User: My starting design is an 83-residue minibinder against the transcription repressor NadR from a Clostridiaceae bacterium. How does it sit?

Target: MDNGSRRIKIMEILRNRIEPISGSDLARELGVSRQVIVQDIAFLRASGESVLSTGKGYLPGELSQDGFSRVVFVRHRADEIRDELYTIVDFGGRIQDVFVIHPVYGKISAELSVRNRKDADCFLRDIHNKKTKPLLELTGAVHAHTITAESQESLDAIVEALKDRGYLSE

Starting design: SNPRYNLARFPVELLDPEYRPEFEEQMRRLRELEREYEEIIRRGDSEADLRRARELRREIQRHWPGMLYFLAIALAAQERRNQ

Predicted complex (target, then binder):
Amino acid sequence: MDNGSRRIKIMEILRNRIEPISGSDLARELGVSRQVIVQDIAFLRASGESVLSTGKGYLPGELSQDGFSRVVFVRHRADEIRDELYTIVDFGGRIQDVFVIHPVYGKISAELSVRNRKDADCFLRDIHNKKTKPLLELTGAVHAHTITAESQESLDAIVEALKDRGYLSE
Amino acid sequence: SNPRYNLARFPVELLDPEYRPEFEEQMRRLRELEREYEEIIRRGDSEADLRRARELRREIQRHWPGMLYFLAIALAAQERRNQ
């Protein structure tokens, strides 16, 4: 396996895991020495990939692993995105991603880190040219977020707040 | 499927014509960013390569979530009309 294919494959392996994978297991699976894996991981980290080293091996470096998490499916108009995001963060949540489930193409997702109102405002400014109105008039759509919080009580409160606002898609 | 690479393979033909122009332009730009990022991951070995990779990753992270919101809205609207 050439170097480029190996680095891409390492990223794929790490992203599909819940449990760490050891450097030795990666090396065996990819047919290289452990030192080559160490070099590849170093390059990926330097390129901006989030990779954690643990006592049991490598894992994607999602900072949300320190708390509790929940997937919520939501539906709302485009002009309600700000209120959705504010509701989640005001109740102590952090958004980790956005995804949709397509009946044919499966899960389509992107990383999205929103920890506070400032992050939400930056995201809204970046995704939406406010000088155009057609997007704001689109009807509601079902999408999902992985949300983290410091406790199950916070996650329950977030879900209830979203439900009270009519944003949950059950 | 691998979420990082779904974007390059999304068949724009699934969208009603009214959504396609904006979606195609945003997808074209995102595909270009992702293609350059993957080439650097594949072949890069310099500090300039690493700086460029970090810039590209930041720009992808700013673009991609908004595209998913647009996609979700478009697909939901199409499903409602087809029922």

Model: Binder helix 3 supplies the hydrophobic core of the interface: L68 rests against target strand residues including V98 and I108, while Y69 reaches target I81 and F123. Helix 2 meets the target around R7 and I8, and the binder's N-terminal region runs beside target Y105 to E111. All structures and binding effects here are computed predictions, not laboratory measurements.

User: The first step is N6→Q, in binder helix 1. What happens?

Model: Predicted binding is about the same, so the starting design remains the parent, the best design so far. N6 hydrogen-bonds to the backbone of target K107 and leans on I108, whereas Q6 only grazes K107. Those contacts appear dispensable here.

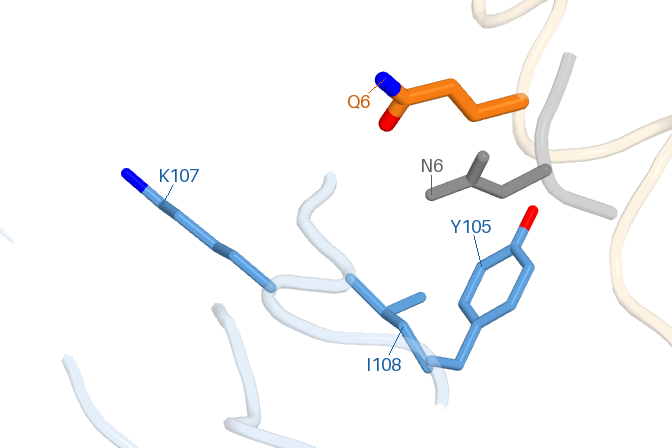
N6→Q near target Y105, K107 and I108, with the old side chain gray, the new one orange and target residues blue. Each close-up shows one of several predicted models, with close polar atoms joined by dashes; the text follows the consensus of the predictions, so the two can differ.

User: What about E38→D, D45→K and L71→E together?

Model: This variant is predicted to bind more weakly and is dropped. In the parent, E38 touches target I8, while D45 and L71 skim target F43 and I108, respectively. The variant cannot be placed reliably. A charge beside hydrophobic I108 may be costly, but no mutation is isolated.

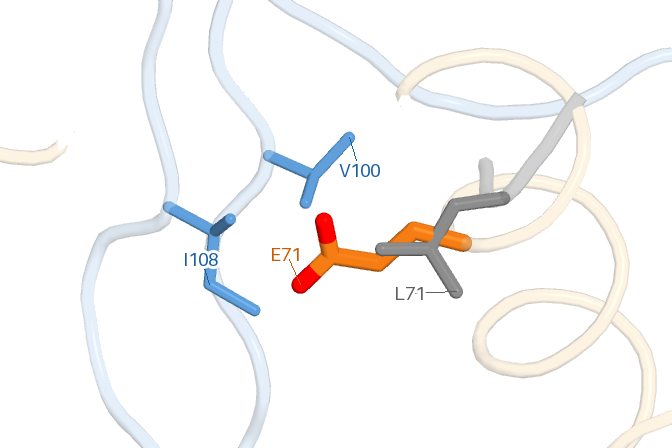
L71→E near target V100 and I108, with the variant overlaid on the parent's pose.

User: And A53→L, in helix 3?

Model: Modelled binding is essentially unchanged, and the parent stays. A53 sits against target S47, but leucine finds no consistent partner, and binder Y37 loses its hydrogen bond to target E49. The extra bulk seems to add nothing.

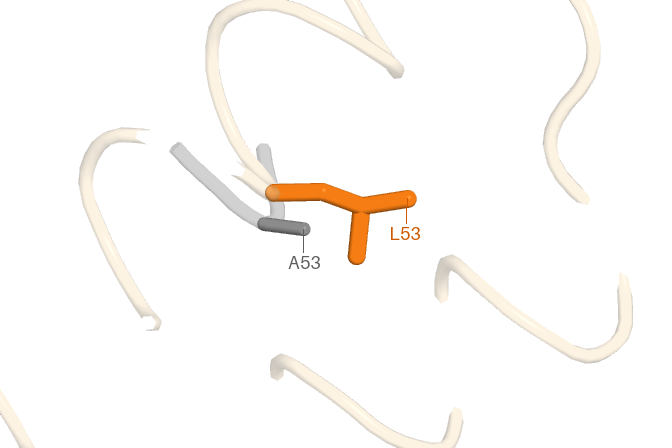
A53→L, with the parent binder overlaid on the new pose.

User: How does G44→W fare, in the loop after helix 2?

Model: It is predicted to bind more weakly, so glycine stays. The G44 backbone hydrogen-bonds to target R7, while the variant has no dependable pose. This turn may need glycine's flexibility or small size.

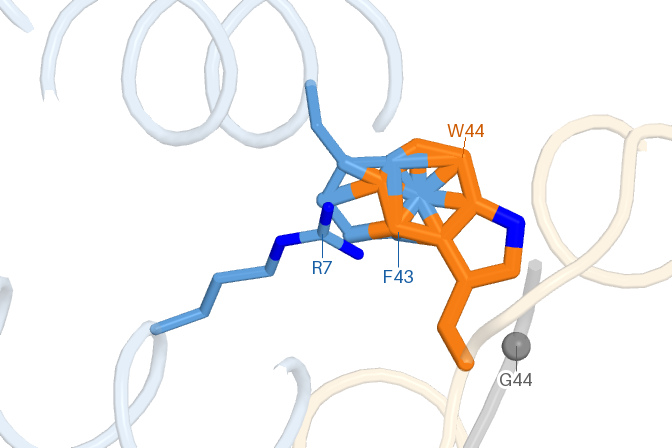
G44→W beside target R7 and F43.

User: What comes of combining Y37→E, G44→Y and R57→Y?

Model: Weaker binding is predicted, and the set is discarded. Target E49 normally takes a hydrogen bond from Y37 and a salt bridge from R57. The variant's placement is uncertain, but removing a positive partner and adding a negative neighbor plausibly suits E49 poorly. Losing G44 could also contribute.

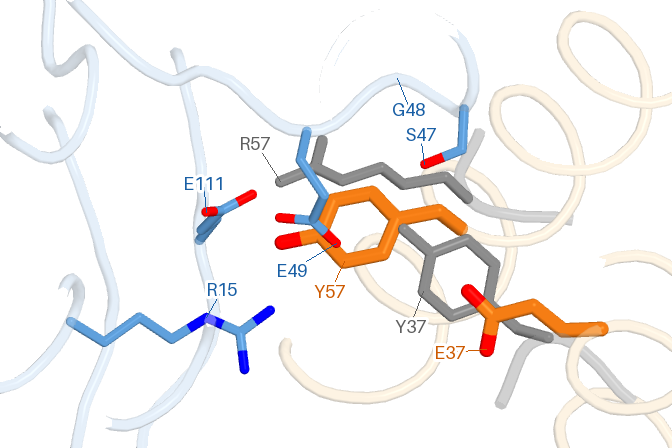
R57→Y and Y37→E overlaid on the parent's pose, near target S47, G48 and E49.

User: What does Y69→R do in helix 3?

Model: The design is predicted to bind more weakly, so Y69 is retained. Its ring nestles among target I81, V98, F123 and H143, and it hydrogen-bonds to H145. Arginine yields no trustworthy pose, probably because a flexible, charged chain fits this largely hydrophobic pocket badly.

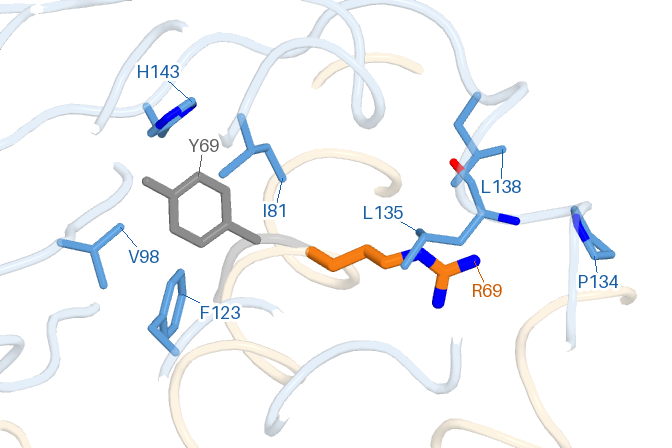
Y69→R overlaid on the parent's pose, among target I81, V98, F123 and H143.

User: How about Y5→H, I41→D and L71→E?

Model: Together they are predicted to weaken binding, and none is kept. I41 lies against target R7, I8 and L44, whereas Y5 and L71 only brush target R15 and I108. No clear pose emerges. Carboxylates on nonpolar surfaces are a likely cause, though the effects cannot be separated.

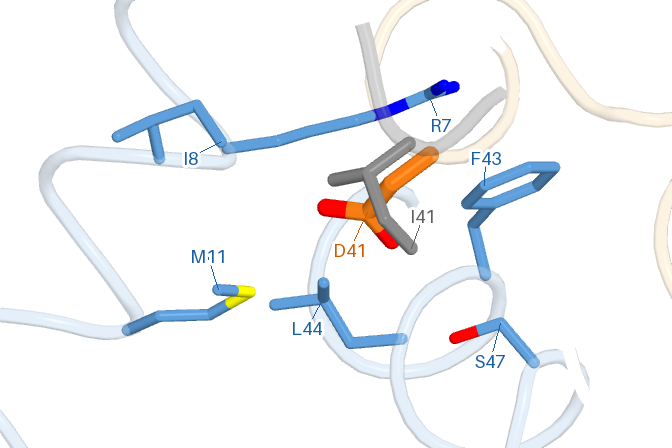
I41→D overlaid on the parent's pose, near target R7, I8 and L44.

User: And L75→H, toward the end of helix 3?

Model: This design is expected to bind more weakly, leaving the parent in place. L75 rests on target H102, and the variant has no reliable placement. Polar histidine may cover that ring less well than leucine.

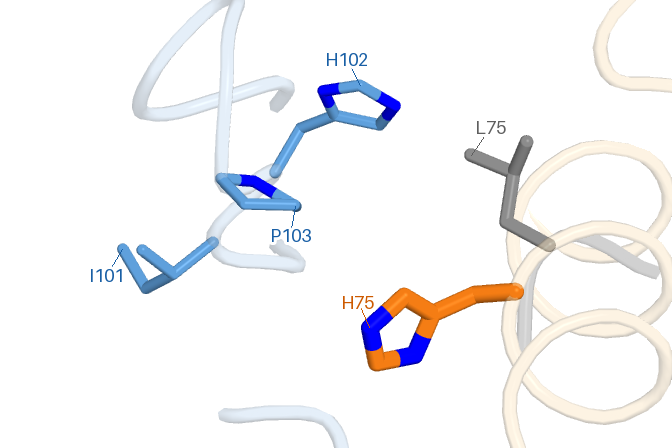
L75→H beside target I101, H102 and P103.

User: What follows from R4→H, Q61→M and P65→A?

Model: The combination is predicted to bind more tightly and becomes the parent. H4 gives up a salt bridge to target E111 but removes a positive charge near target R15. M61 lies against E111, which Q61 hardly reached. A65 keeps proline's contacts with target L112 and F123 while losing A110. Less repulsion, closer packing and a more regular helix 3 could each help, but none can be credited alone.

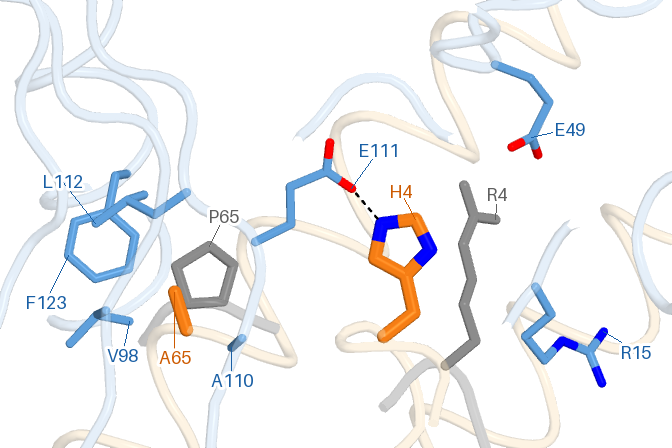
P65→A and R4→H with target R15, E111, L112 and F123.

User: On that parent, what does L68→G do?

Model: Binding is predicted to weaken, so leucine stays. L68 spans target V98, F99, I108, S109 and A110, while glycine keeps only faint contact with V98 and A110. That probably leaves a cavity, and may also loosen the helix.

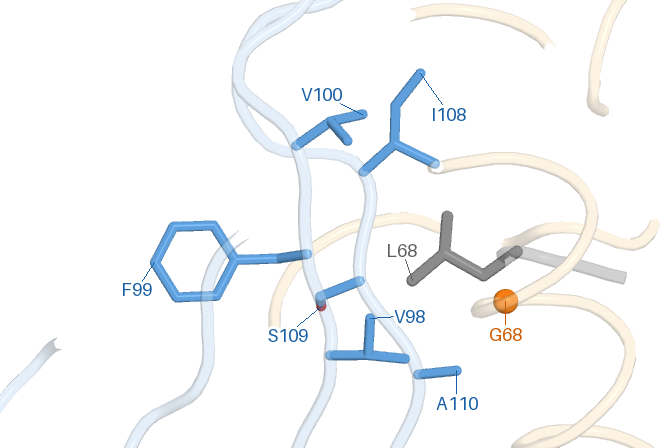
L68→G against target V98, F99, I108 and A110.

User: What about N2→F, near the N-terminus?

Model: It is predicted to bind more weakly and is set aside. A backbone hydrogen bond between N2 and target N16 disappears, and the phenyl ring finds no lasting contact that might compensate.

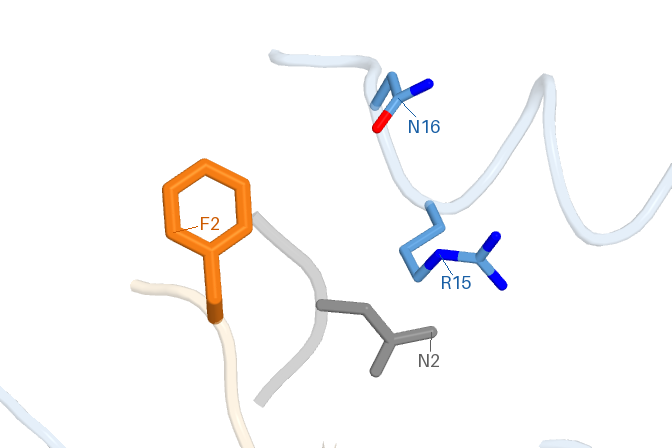
N2→F near target R15 and N16.

User: And Y5→R, in helix 1?

Model: This variant is predicted to bind more tightly, and R5 is carried forward. Y5 leans on target R15, whereas R5 has no stable partner, so its own contacts don't explain the gain. Elsewhere, binder P3 now meets target E111, H4 hydrogen-bonds to that residue's backbone, and F70 reaches target P134, suggesting an indirect effect.

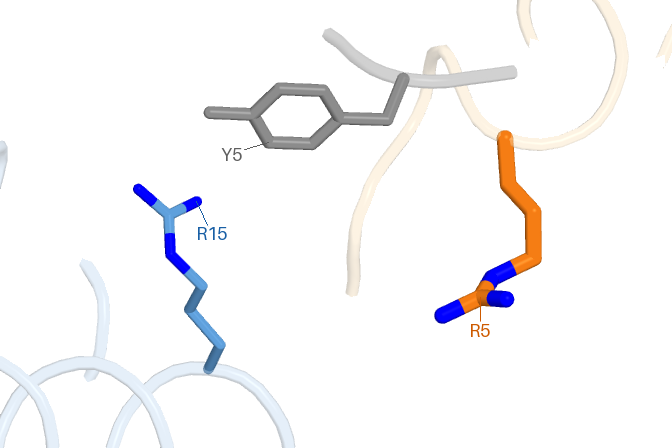
Y5→R beside target R15.

User: How do S1→Y, R29→Y and A65→I fare together?

Model: The design is predicted to bind far more weakly, and the parent stands. Y1 skims target E111 instead of R15 and N16. Y29 touches target K131, where R29 sat near the like-charged K130. I65 keeps target F123 but loses L112, and binder P3 and H4 lose hydrogen bonds to the target strand. Branched isoleucine may crowd the interface, though this step cannot single it out.

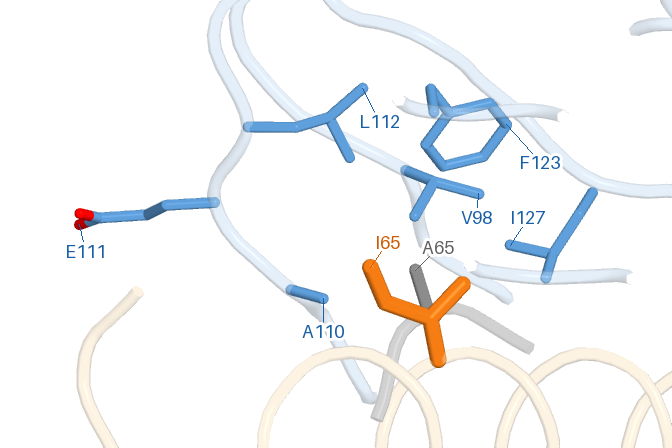
A65→I among target A110, L112, F123 and I127.

User: What about E22→S, M67→V and A76→L?

Model: Much weaker binding is predicted, so all are dropped. Positions 22 and 67 have no persistent target contact before or after. L76 touches target A141 as alanine does, but binder L68 loses target A110 and L71 loses target I108. Added bulk at 76 might shift helix 3, or the other mutations might disturb the fold.

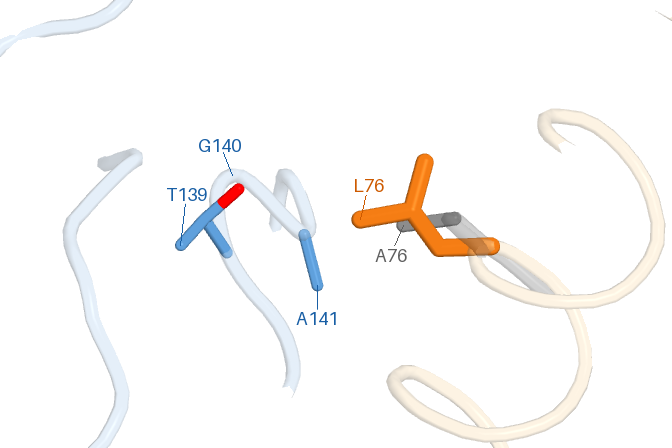
A76→L near target T139, G140 and A141.

User: And A76→V alone?

Model: It is predicted to bind far more weakly, so alanine stays. Valine still meets target A141, yet binder L68 again loses target A110. This isolates position 76 and suggests that the helix needs a small residue there to sit closely.

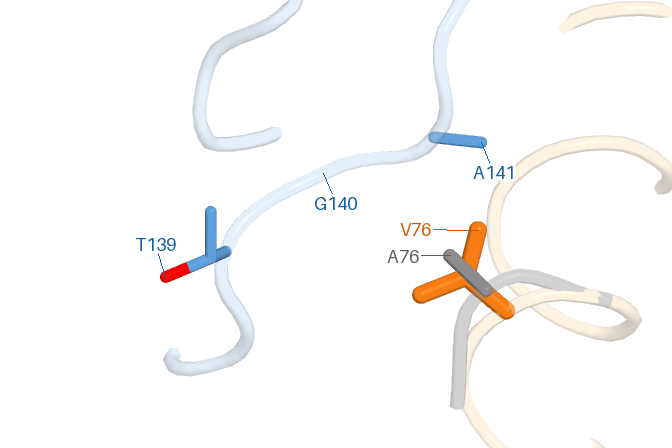
A76→V near target T139, G140 and A141.

User: What does D45→G do, in the loop before helix 3?

Model: The result is predicted to bind more tightly and becomes the parent. Both residues only graze target F43. Binder Y37 gains hydrogen bonds to target S47, and S1 gains one to the backbone of target R17, while those from binder R42, G44 and R57 to target G4, R7 and G48 disappear. A more flexible loop may let the binder settle differently.

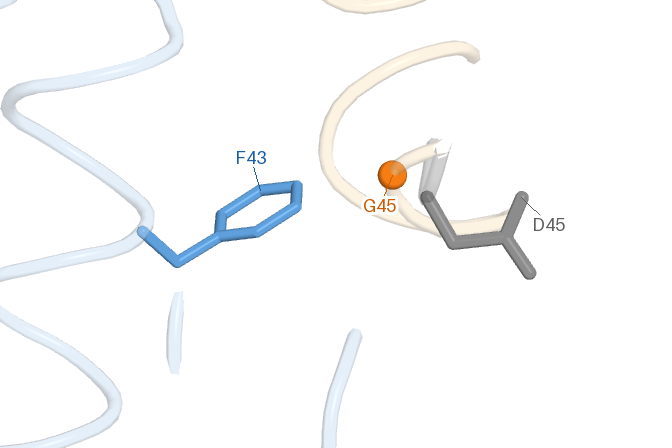
D45→G beside target F43.

User: Which design is best overall?

Model: That latest parent, carrying R4→H, Y5→R, D45→G, Q61→M and P65→A. It is predicted to bind far more tightly than the start, with a confidently modelled interface.

Final design: SNPHRNLARFPVELLDPEYRPEFEEQMRRLRELEREYEEIIRRGGSEADLRRARELRREIMRHWAGMLYFLAIALAAQERRNQ

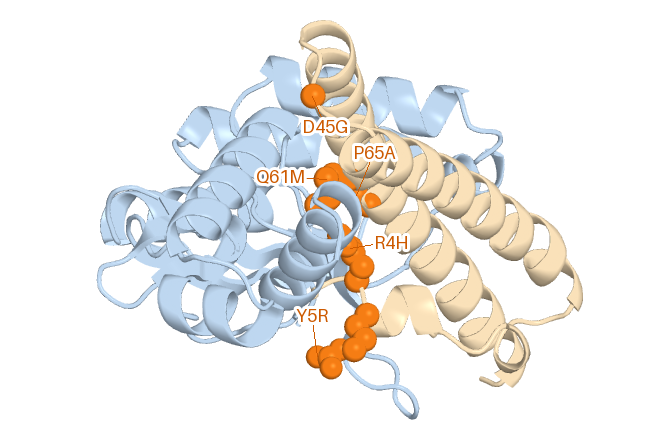
The final complex, with the target pale blue, the binder pale orange and side chains that differ from the start as orange spheres.

User: What does this target want from a binder?

Model: The predictions favor a hydrophobic face on helix 3: leucine at 68 across the target's strands, tyrosine at 69 in the pocket by target F123, and leucine at 75 against target H102. They favor small alanine at 76, while support for A65, M61 and H4 comes only from combined mutations.

Around that core, the best model places nonpolar I41 by target I8 and L44, pairs Y37 and R57 with target E49, and has glycines at 44 and 45. Near the N-terminus, the predictions prefer N2 to phenylalanine and R5 to tyrosine. They disfavor bulk at 44 or 76, stripping the side chain from 68 and putting arginine at 69, and, less certainly, acidic residues at 41 or 71.